# Nanobody design against a bacterial HPt domain-containing protein

Target, a bacterial HPt domain-containing protein: MFDNIFDWNLAISRAGGNKDLAHELTGLLAETIKELKPKISEAWASGQIDIASQLTHKLHGGVAYTGAQALQAAAKKFEQATKAGSKDASTYEELYNAMLAFETFVKELD

Starting nanobody, numbered sequentially along the chain: EVQLVESGGGLVQAGGSLRLSCVASGITLGDGLHAWYRQPPGNERDWVATILQDMTGYADSVKGRFTVSRDNAKNTLYLQMNSLEPEDTATYYCWDFDDNIWGQGTLVTVSS

Folding the sequences together gives this model.
């Protein structure tokens, strides 16, 4: 159900083989998204593309330590597009949907 | 050469405090993922605390008693351990994710 959204084997490997740390890092990513998602959305909606790119870079730095593969790919695509000056909404929509899918995944863990 | 060197371990009575240090050389800690692990005698190495950017996280067994921090000017990761219990007895290791490097460990013994 969440195969493409989150890979637990990858998350555990990135956590030095420790399941508890992998769960903690997943929770920290959820906290990061809670803070950054509204800020990214506001920056994008107001045309502040450089700010949206900076916030996404910060998100990408956190997601790289987890198993959130779809979110990681979407963050990378959006950051690359905004750095190239693109205002194409498709990479933004992919990122926003990946953040929502991850948030749903985290709720199912509890 | 990349090294992490822990120090500050020792013998302490229950209820006491210790501060562990982990000095990095050959890398800059920065805002990357770092953690403290511990290995109790005869047991597996287990996660204790982590720091990533400005966020920290703790294993349930140490929450409220231990604090992880980082001083980038000294390129050093710290673990402040308060209200120590005999169950905290272990060799403590620091860990750097980006290079997958472990320190040599520092022994903490908590006597009742």
């Amino acid at each position: 159900m969440f195969d493409n959204i989150f890979d637990w084997n990858l998350a555990i490997s990135r956590a030095g083989g420790n399941k508890d740390l992998a769960h903690e890092l997943t929770g920290l990513l959820a906290e990061t998204i809670k803070e950054l998602k509204p800020k990214i959305s506001e920056a994008w909606a107001s045309g502040q593309i450089d700010i949206a790119s900076q916030l996404t870079h910060k998100l990408h730095g956190g997601v790289a330590y987890t198993g959130a593969q779809a979110l990681q790919a979407a963050a990378k695509k959006f950051e690359q597009a905004t750095k190239a000056g693109s205002k194409d909404a498709s990479t933004y929509e992919e990122l926003y949907n990946a953040m929502l899918a991850f948030e749903t995944f985290v709720k199912e863990l509890d | 050469e990349v090294q992490l060197v822990e120090s500050g371990g020792g013998l302490v009575q229950a209820g006491g405090s210790l501060r562990l240090s982990c000095v990095a050389s050959g890398i800059t800690l920065g805002d990357g993922l770092h953690a403290w692990y511990r290995q109790p005698p005869g047991n597996e190495r287990d996660w204790v605390a982590t720091i990533l950017q400005d966020m920290t996280g703790y294993a349930d067994s140490v929450k409220g008693r231990f604090t992880v921090s980082r001083d980038n000017a000294k390129n050093t990761l710290y673990l402040q351990m308060n209200s120590l219990e005999p169950e905290d007895t272990a060799t403590y290791y620091c860990w750097d994710f980006d290079d997958n490097i472990w320190g040599q460990g520092t022994l903490v013994t908590v006597s009742s």

Nothing here was measured; all structures and effects on binding are computed predictions.

## 1. T50W, G57N and Y58D

The first variant changed three residues in the binder's CDR2. T50 had rested against target L21, while G57 and Y58 only grazed target E24. Under these mutations, the predicted interface became weaker, and the starting sequence remained the working design.

The variant could not be placed reliably on the target. Tryptophan may have been too bulky beside L21, or aspartate repelled by E24, but the effects could not be separated.

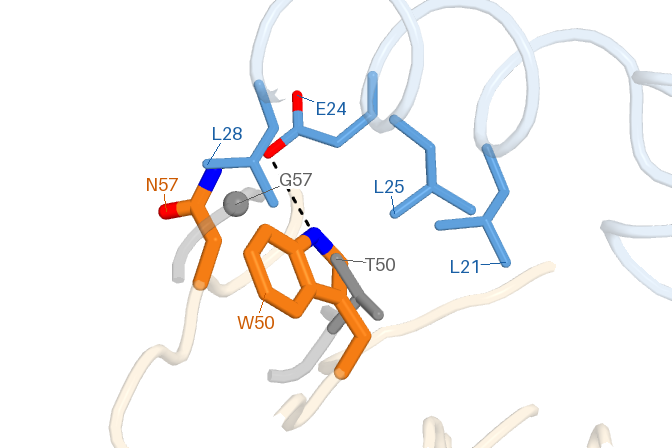
T50W and G57N near target L21, E24, L25 and L28, with old side chains in gray, new ones in orange and target residues in blue. Here and below, any dashes link polar atoms that lie close in one sampled model; the text goes by what most predictions agree on, which may be fewer bonds.

## 2. L33I

L33, in the binder's CDR1, lay against target L25 and Y65. After L33I, the binder was predicted to bind much more loosely, and leucine was kept.

No dependable binding mode emerged. Isoleucine has the same size and hydrophobicity as leucine but branches next to the backbone, so the site probably lacked room for that shape.

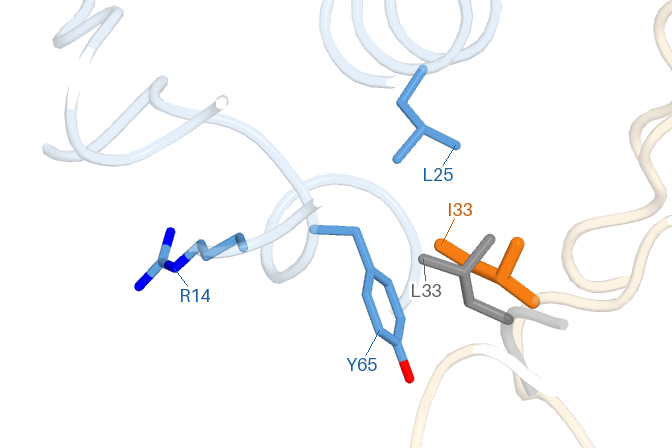
L33I with target R14, L25 and Y65.

## 3. D98F

The binder's CDR3 residue D98 formed a hydrogen bond with target Y65. The D98F variant bound the target worse in the prediction and was set aside.

Its position on the target was uncertain. Phenylalanine can stack with tyrosine but cannot replace a carboxylate as a hydrogen-bond acceptor, which plausibly explained the loss.

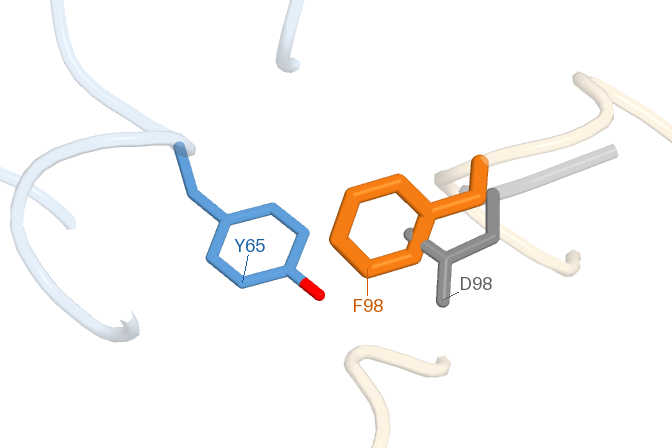
D98F beside target Y65, with the variant laid onto the earlier design's pose.

## 4. L52V

From CDR2, binder L52 also leaned on target Y65. In this model, L52V appeared to leave the binder far worse at binding the target, so the working design did not change.

The model found no convincing complex. Valine is one carbon shorter and branches earlier, and it may have failed to reach the tyrosine ring.

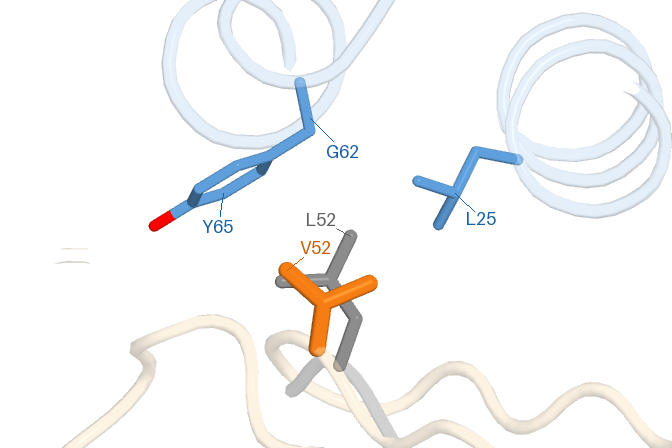
L52V with target L25, G62 and Y65.

## 5. G32P, A35S and F97W

In the binder's CDR1, G32 brushed target Y65 and A35 had no consistent partner. In CDR3, F97 lay against target R14 and Y65. G32P, A35S and F97W were evaluated together for their effect on binding, and the computed call was unfavorable. None was retained.

No reliable placement was obtained. Proline restricts the backbone, serine adds polarity and tryptophan needs more space than phenylalanine; any of these could have been responsible.

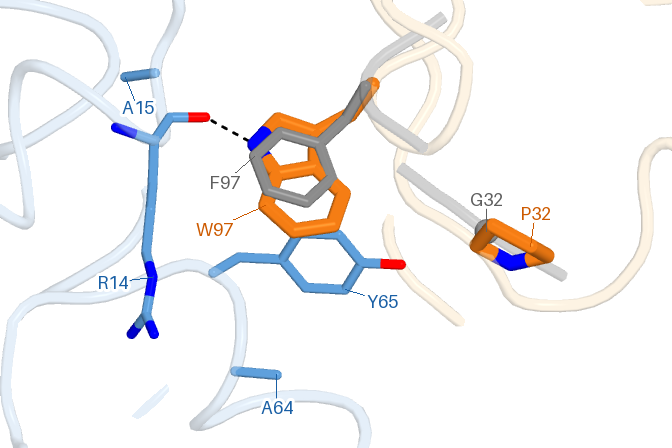
F97W and G32P with target R14, A15, A64 and Y65.

## 6. G57A

This variant added a single methyl group at binder G57, the CDR2 residue that skimmed target E24. Owing to G57A, the modelled complex weakened, and glycine stayed.

The binding mode became uncertain. Glycine permits close approach and backbone angles that are awkward for other residues, and either property may have mattered here.

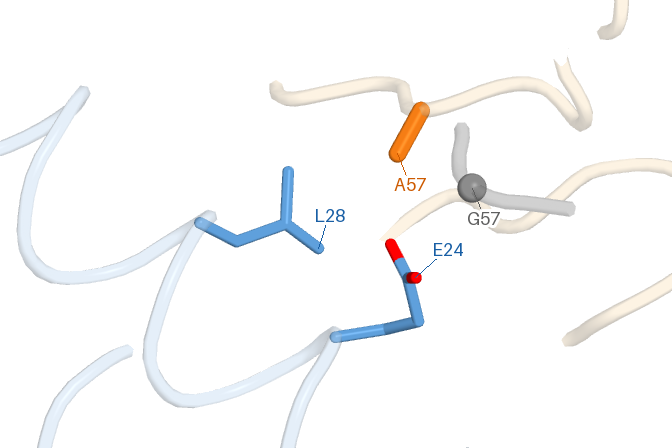
G57A near target E24 and L28.

## 7. D99N

D99, in the binder's CDR3, made no persistent contact with the target. Under D99N, the interface was predicted to become stronger, and this variant became the working design.

N99 had no regular partner on the target either, so contacts did not explain the gain. Removing a negative charge next to binder D98 may have helped the loop indirectly.

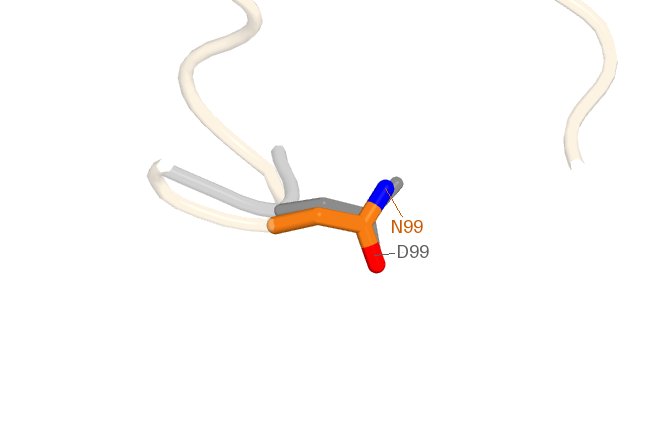
D99N, with no target residue close enough to be drawn.

## 8. L52P

Binder L52, the CDR2 neighbor of target Y65, was next replaced by proline. After L52P, the binder was expected to bind far more loosely, and the D99N design stood.

The model could not settle on a complex. Proline, like valine, lacks leucine's reach, and its ring may also have distorted the CDR2 backbone.

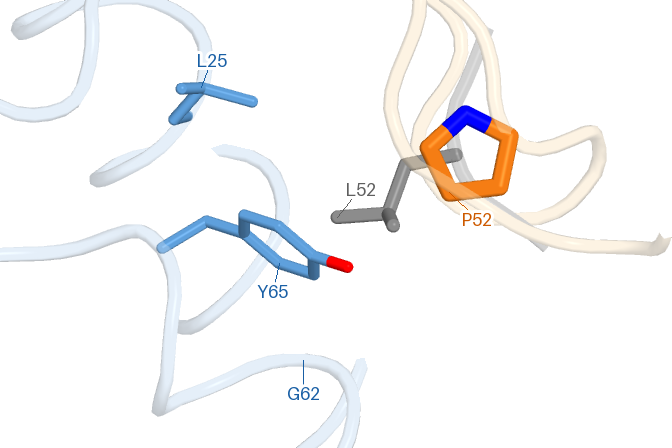
L52P with target L25, G62 and Y65, the variant laid onto the earlier design's pose.

## 9. M55F

M55, in the binder's CDR2, made a hydrophobic contact with target L28. The M55F variant was predicted to bind the target much worse and was dropped.

It gave no trustworthy arrangement of the two chains. Both side chains are nonpolar, but a broad, rigid ring probably fitted against this helix less easily than an aliphatic chain.

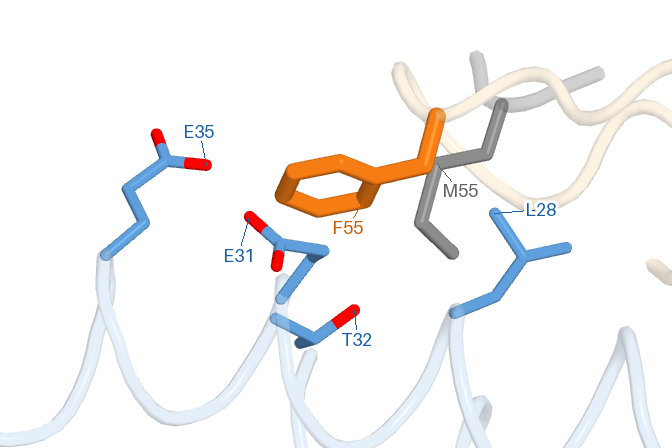
M55F with target L28, E31, T32 and E35.

## 10. L33A, M55L and G57A

Three binder positions changed together: L33, which touched target L25 and Y65; M55, which touched target L28; and G57, at the fringe of target E24. In this model, the mutations appeared to leave the binder far better at binding the target. All three joined D99N in the working design.

A33 kept the contact with Y65 but gave up L25. L55 still met L28, and A57 lightly touched E24 and L28. Elsewhere, binder F97 gained target L21 and L25, binder D98 pressed against Y65, and binder D46 no longer sat close to the like charge of target D20. Shrinking residue 33 may have let F97 settle onto the target's leucines, although this variant alone could not apportion the credit.

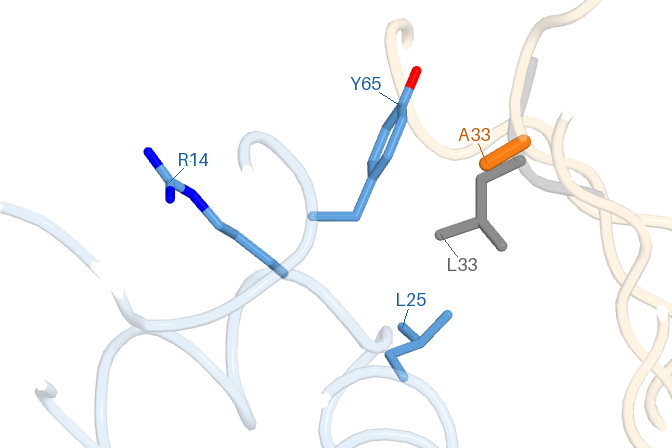
L33A with target R14, L25 and Y65.

## 11. D98F

Binder D98 now both hydrogen-bonded to target Y65 and lay against it. D98F was evaluated again in this background, and the predicted effect was strongly unfavorable. Aspartate was retained.

The binder adopted a different pose, in which F98 touched target E35 instead. Together with variant 3, this suggested that the polar link to Y65 helped to fix the binder's orientation.

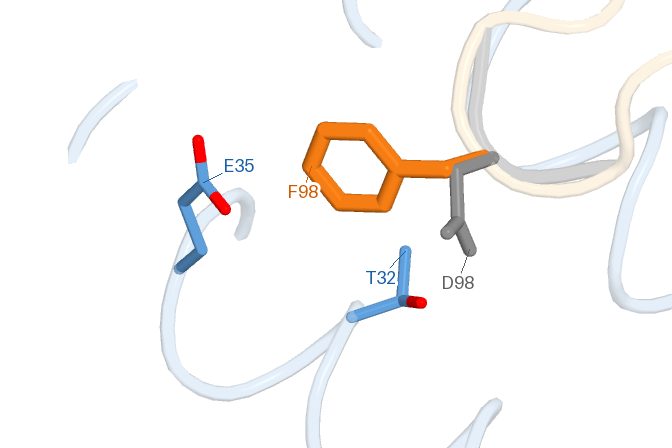
D98F with target T32 and E35, the old binder laid onto the new pose.

## 12. A57G

Binder A57 made only glancing contact with target E24 and L28, and this mutation restored the original glycine. Owing to A57G, the complex strengthened in the model, and the reversion entered the working design.

G57 grazed only E24. The result agreed with variant 6: glycine was preferred in both backgrounds, perhaps for its small size or flexibility. Variant 10 had therefore probably improved despite G57A, a reminder that a favorable combination can carry an unfavorable mutation.

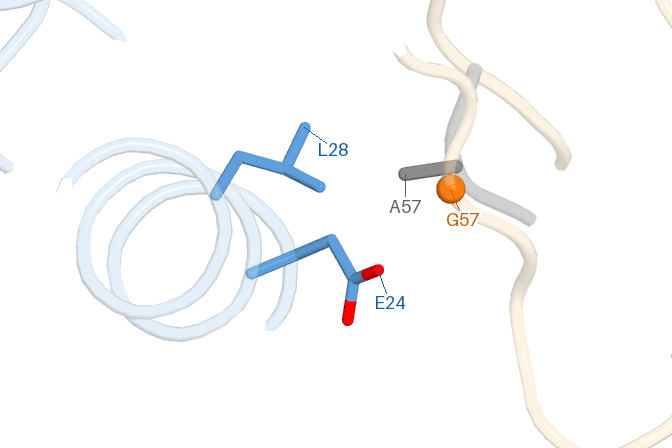
A57G near target E24 and L28.

## 13. L52F, T56D and F97Y

Binder L52 rested on target Y65, T56 in CDR2 brushed target E24 and L28, and F97 touched target R14, L21, L25 and Y65. Under L52F, T56D and F97Y, the computed interface became much weaker, and all three were discarded.

No well-defined complex resulted. The variant put a larger ring near Y65, a negative charge near E24 and a hydroxyl near the target's leucines. Each was a plausible liability, but none was tested alone.

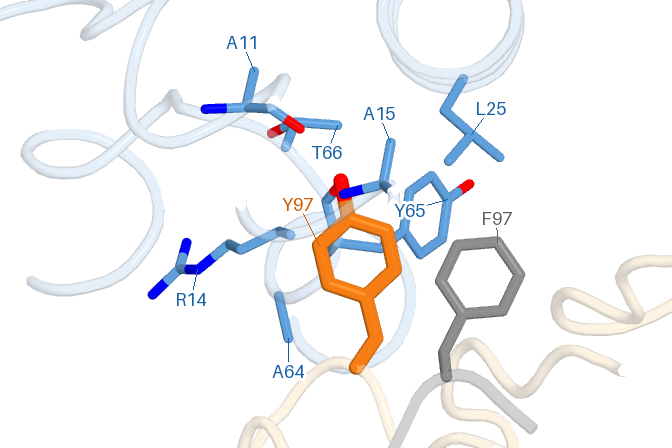
F97Y with target R14, A15, L25, Y65 and neighboring residues.

## 14. A33L

Binder A33 touched target Y65, and A33L returned this CDR1 position to its starting residue. After A33L, the binder was predicted to bind much more loosely, so alanine was kept.

L33 regained target L25, but binder F97 lost target L21 and L25, and binder D98 no longer lay as snugly against Y65. These were the very contacts gained in variant 10, so the reversion tied them to A33. A small residue apparently left room for CDR3 to fit better, which was also consistent with the poor showing of isoleucine.

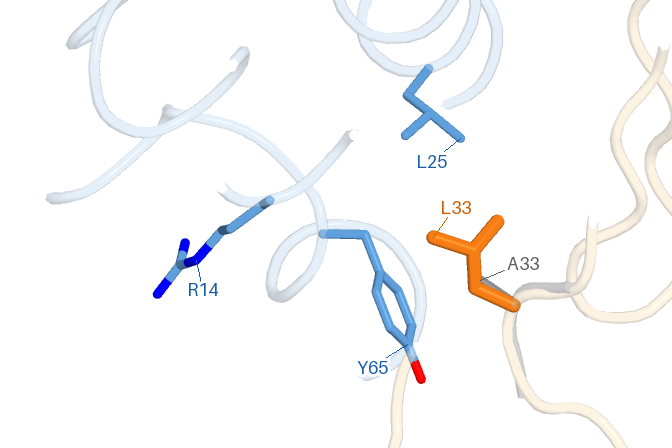
A33L with target R14, L25 and Y65.

## 15. G57M

Binder G57, still only skimming target E24, was replaced by a long, flexible side chain. The G57M variant bound the target far worse in the model, and the working design kept glycine.

M57 made contact with target E24, L25 and L28. However, binder Y37 lost target L21, binder W47 lost target D20, and binder Q53 lost its hydrogen bond to the backbone of target K58. Methionine seemed to act as a wedge, gaining local contacts at the expense of the wider fit.

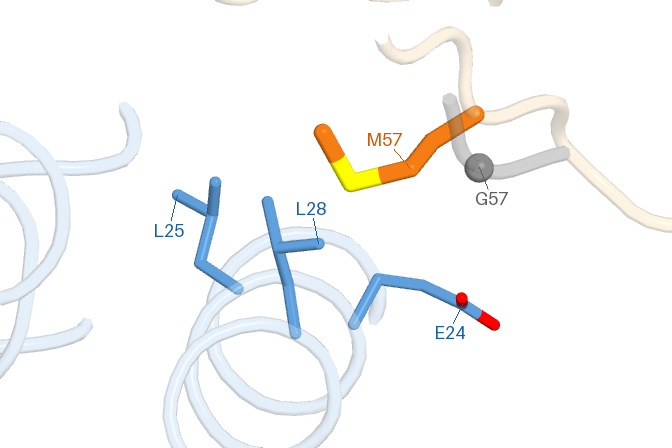
G57M with target E24, L25 and L28.

## 16. T50E, Q53H and W95Y

In the binder's CDR2, T50 touched target L21 and Q53 hydrogen-bonded to the backbone of target K58. In CDR3, W95 covered target A15 and G16. In this model, T50E, Q53H and W95Y appeared to leave the binder much worse at binding the target, and none was carried forward.

The variant could not be positioned with confidence. A charge against L21, an altered hydrogen-bonding geometry and a smaller ring over A15 and G16 might each have contributed.

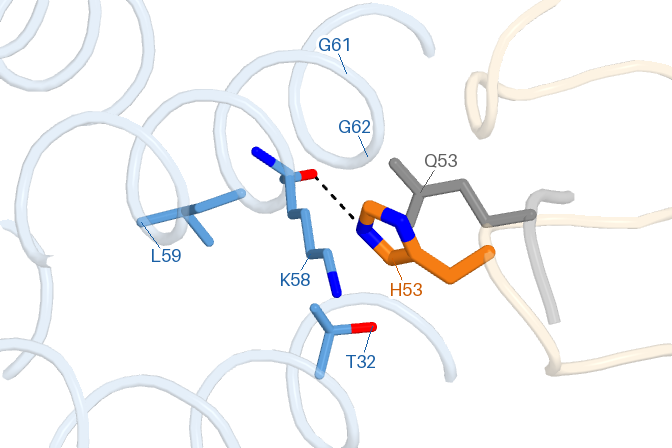
Q53H with target T32, K58, L59, G61 and G62.

## 17. A35G, W95M and F97I

Binder A35 had no lasting target contact, whereas W95 lay over target A15 and G16, and F97 met target R14, L21, L25 and Y65. A35G, W95M and F97I were evaluated together, and the computed call was strongly unfavorable. The working design was unchanged.

No credible binding mode was found. Both CDR3 replacements remained hydrophobic, so the loss of flat aromatic surface may have mattered, though A35G could also have loosened the fold.

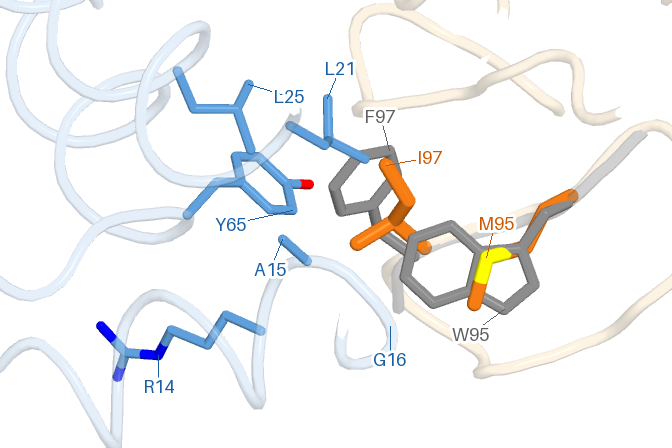
F97I and W95M with target R14, A15, G16, L21, L25 and Y65, the variant laid onto the earlier design's pose.

## 18. W95S

Binder W95, whose ring covered target A15 and G16, was changed on its own to serine. Owing to W95S, the predicted complex weakened greatly, and tryptophan stayed.

The binder shifted, and S95 formed a hydrogen bond with target Y65. In the binder's framework, Y37 lost its hydrogen bond to the backbone of target A15 and its contact with target N18, while D46 lost its hydrogen bond to N18. The large ring had probably held these neighbors in register, and the new bond did not compensate.

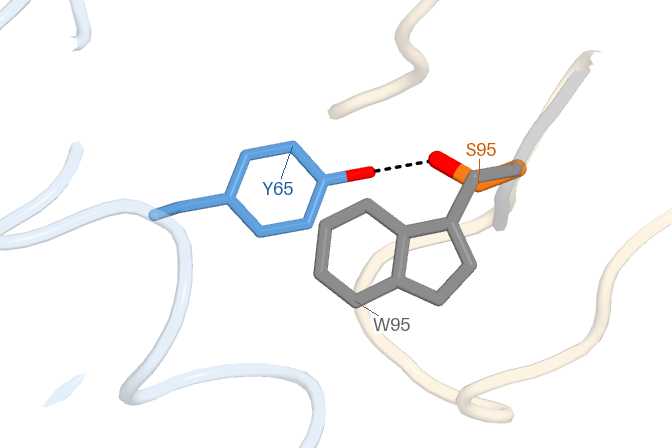
W95S with target Y65, the old binder laid onto the new pose.

## 19. W95Q

Glutamine, a longer polar residue, was also tried in place of binder W95 over target A15 and G16. Under W95Q, the modelled interface became much weaker, and the mutation was rejected.

The placement of the binder was unreliable. Alanine and glycine leave a shallow surface that suits a broad ring, which neither glutamine nor serine could supply.

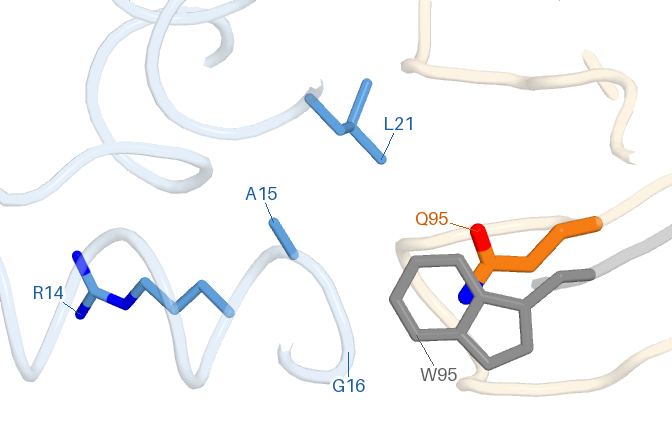
W95Q with target R14, A15, G16 and L21.

## The final design

The best design was variant 12, which differed from the start by L33A, M55L and D99N. It was predicted to bind far better than the starting nanobody, with a confidently modelled interface.

Final sequence: EVQLVESGGGLVQAGGSLRLSCVASGITLGDGAHAWYRQPPGNERDWVATILQDLTGYADSVKGRFTVSRDNAKNTLYLQMNSLEPEDTATYYCWDFDNNIWGQGTLVTVSS

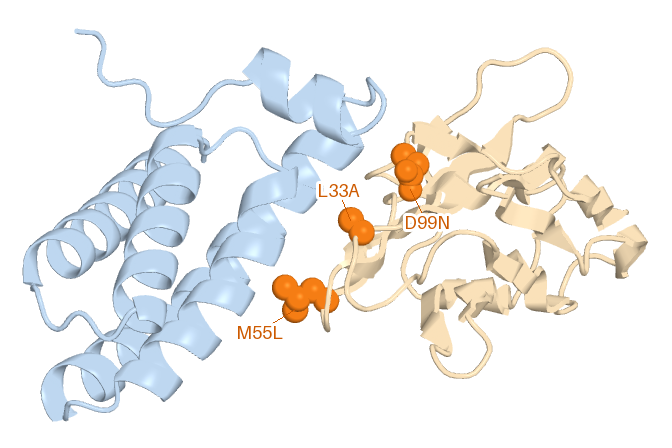
The final complex, with the target in pale blue, the binder in pale orange and side chains that differ from the start as orange spheres.

## What the target wants from a binder

The predictions favored close nonpolar coverage of target L21, L25, L28 and Y65. Binder F97 spanned R14, L21, L25 and Y65, reaching the leucines when position 33 was alanine. L52 supported Y65, T50 met L21, and an aliphatic residue at 55 covered L28, although the benefit of leucine over methionine was never isolated. Binder W95 supplied a broad ring over target A15 and G16, and framework Y37 and W47 also lay against L21.

Hydrogen bonds appeared to set the orientation: binder D98 to target Y65, Y37 to the A15 backbone, Q53 to the K58 backbone and D46 to N18, though D46 again sat near the like charge of target D20. The model also preferred glycine at binder position 57 and, for reasons the contacts did not show, asparagine at 99.

The predictions argued against bulk at binder positions 33 and 57, valine or proline at 52, phenylalanine at 55 or 98, and smaller polar residues at 95. Replacements of T50, Q53 and F97 fared poorly but were tried only in combinations. Above all, the model favored side chains that left room for their neighbors to fit, even when a larger residue would itself have touched more of the target.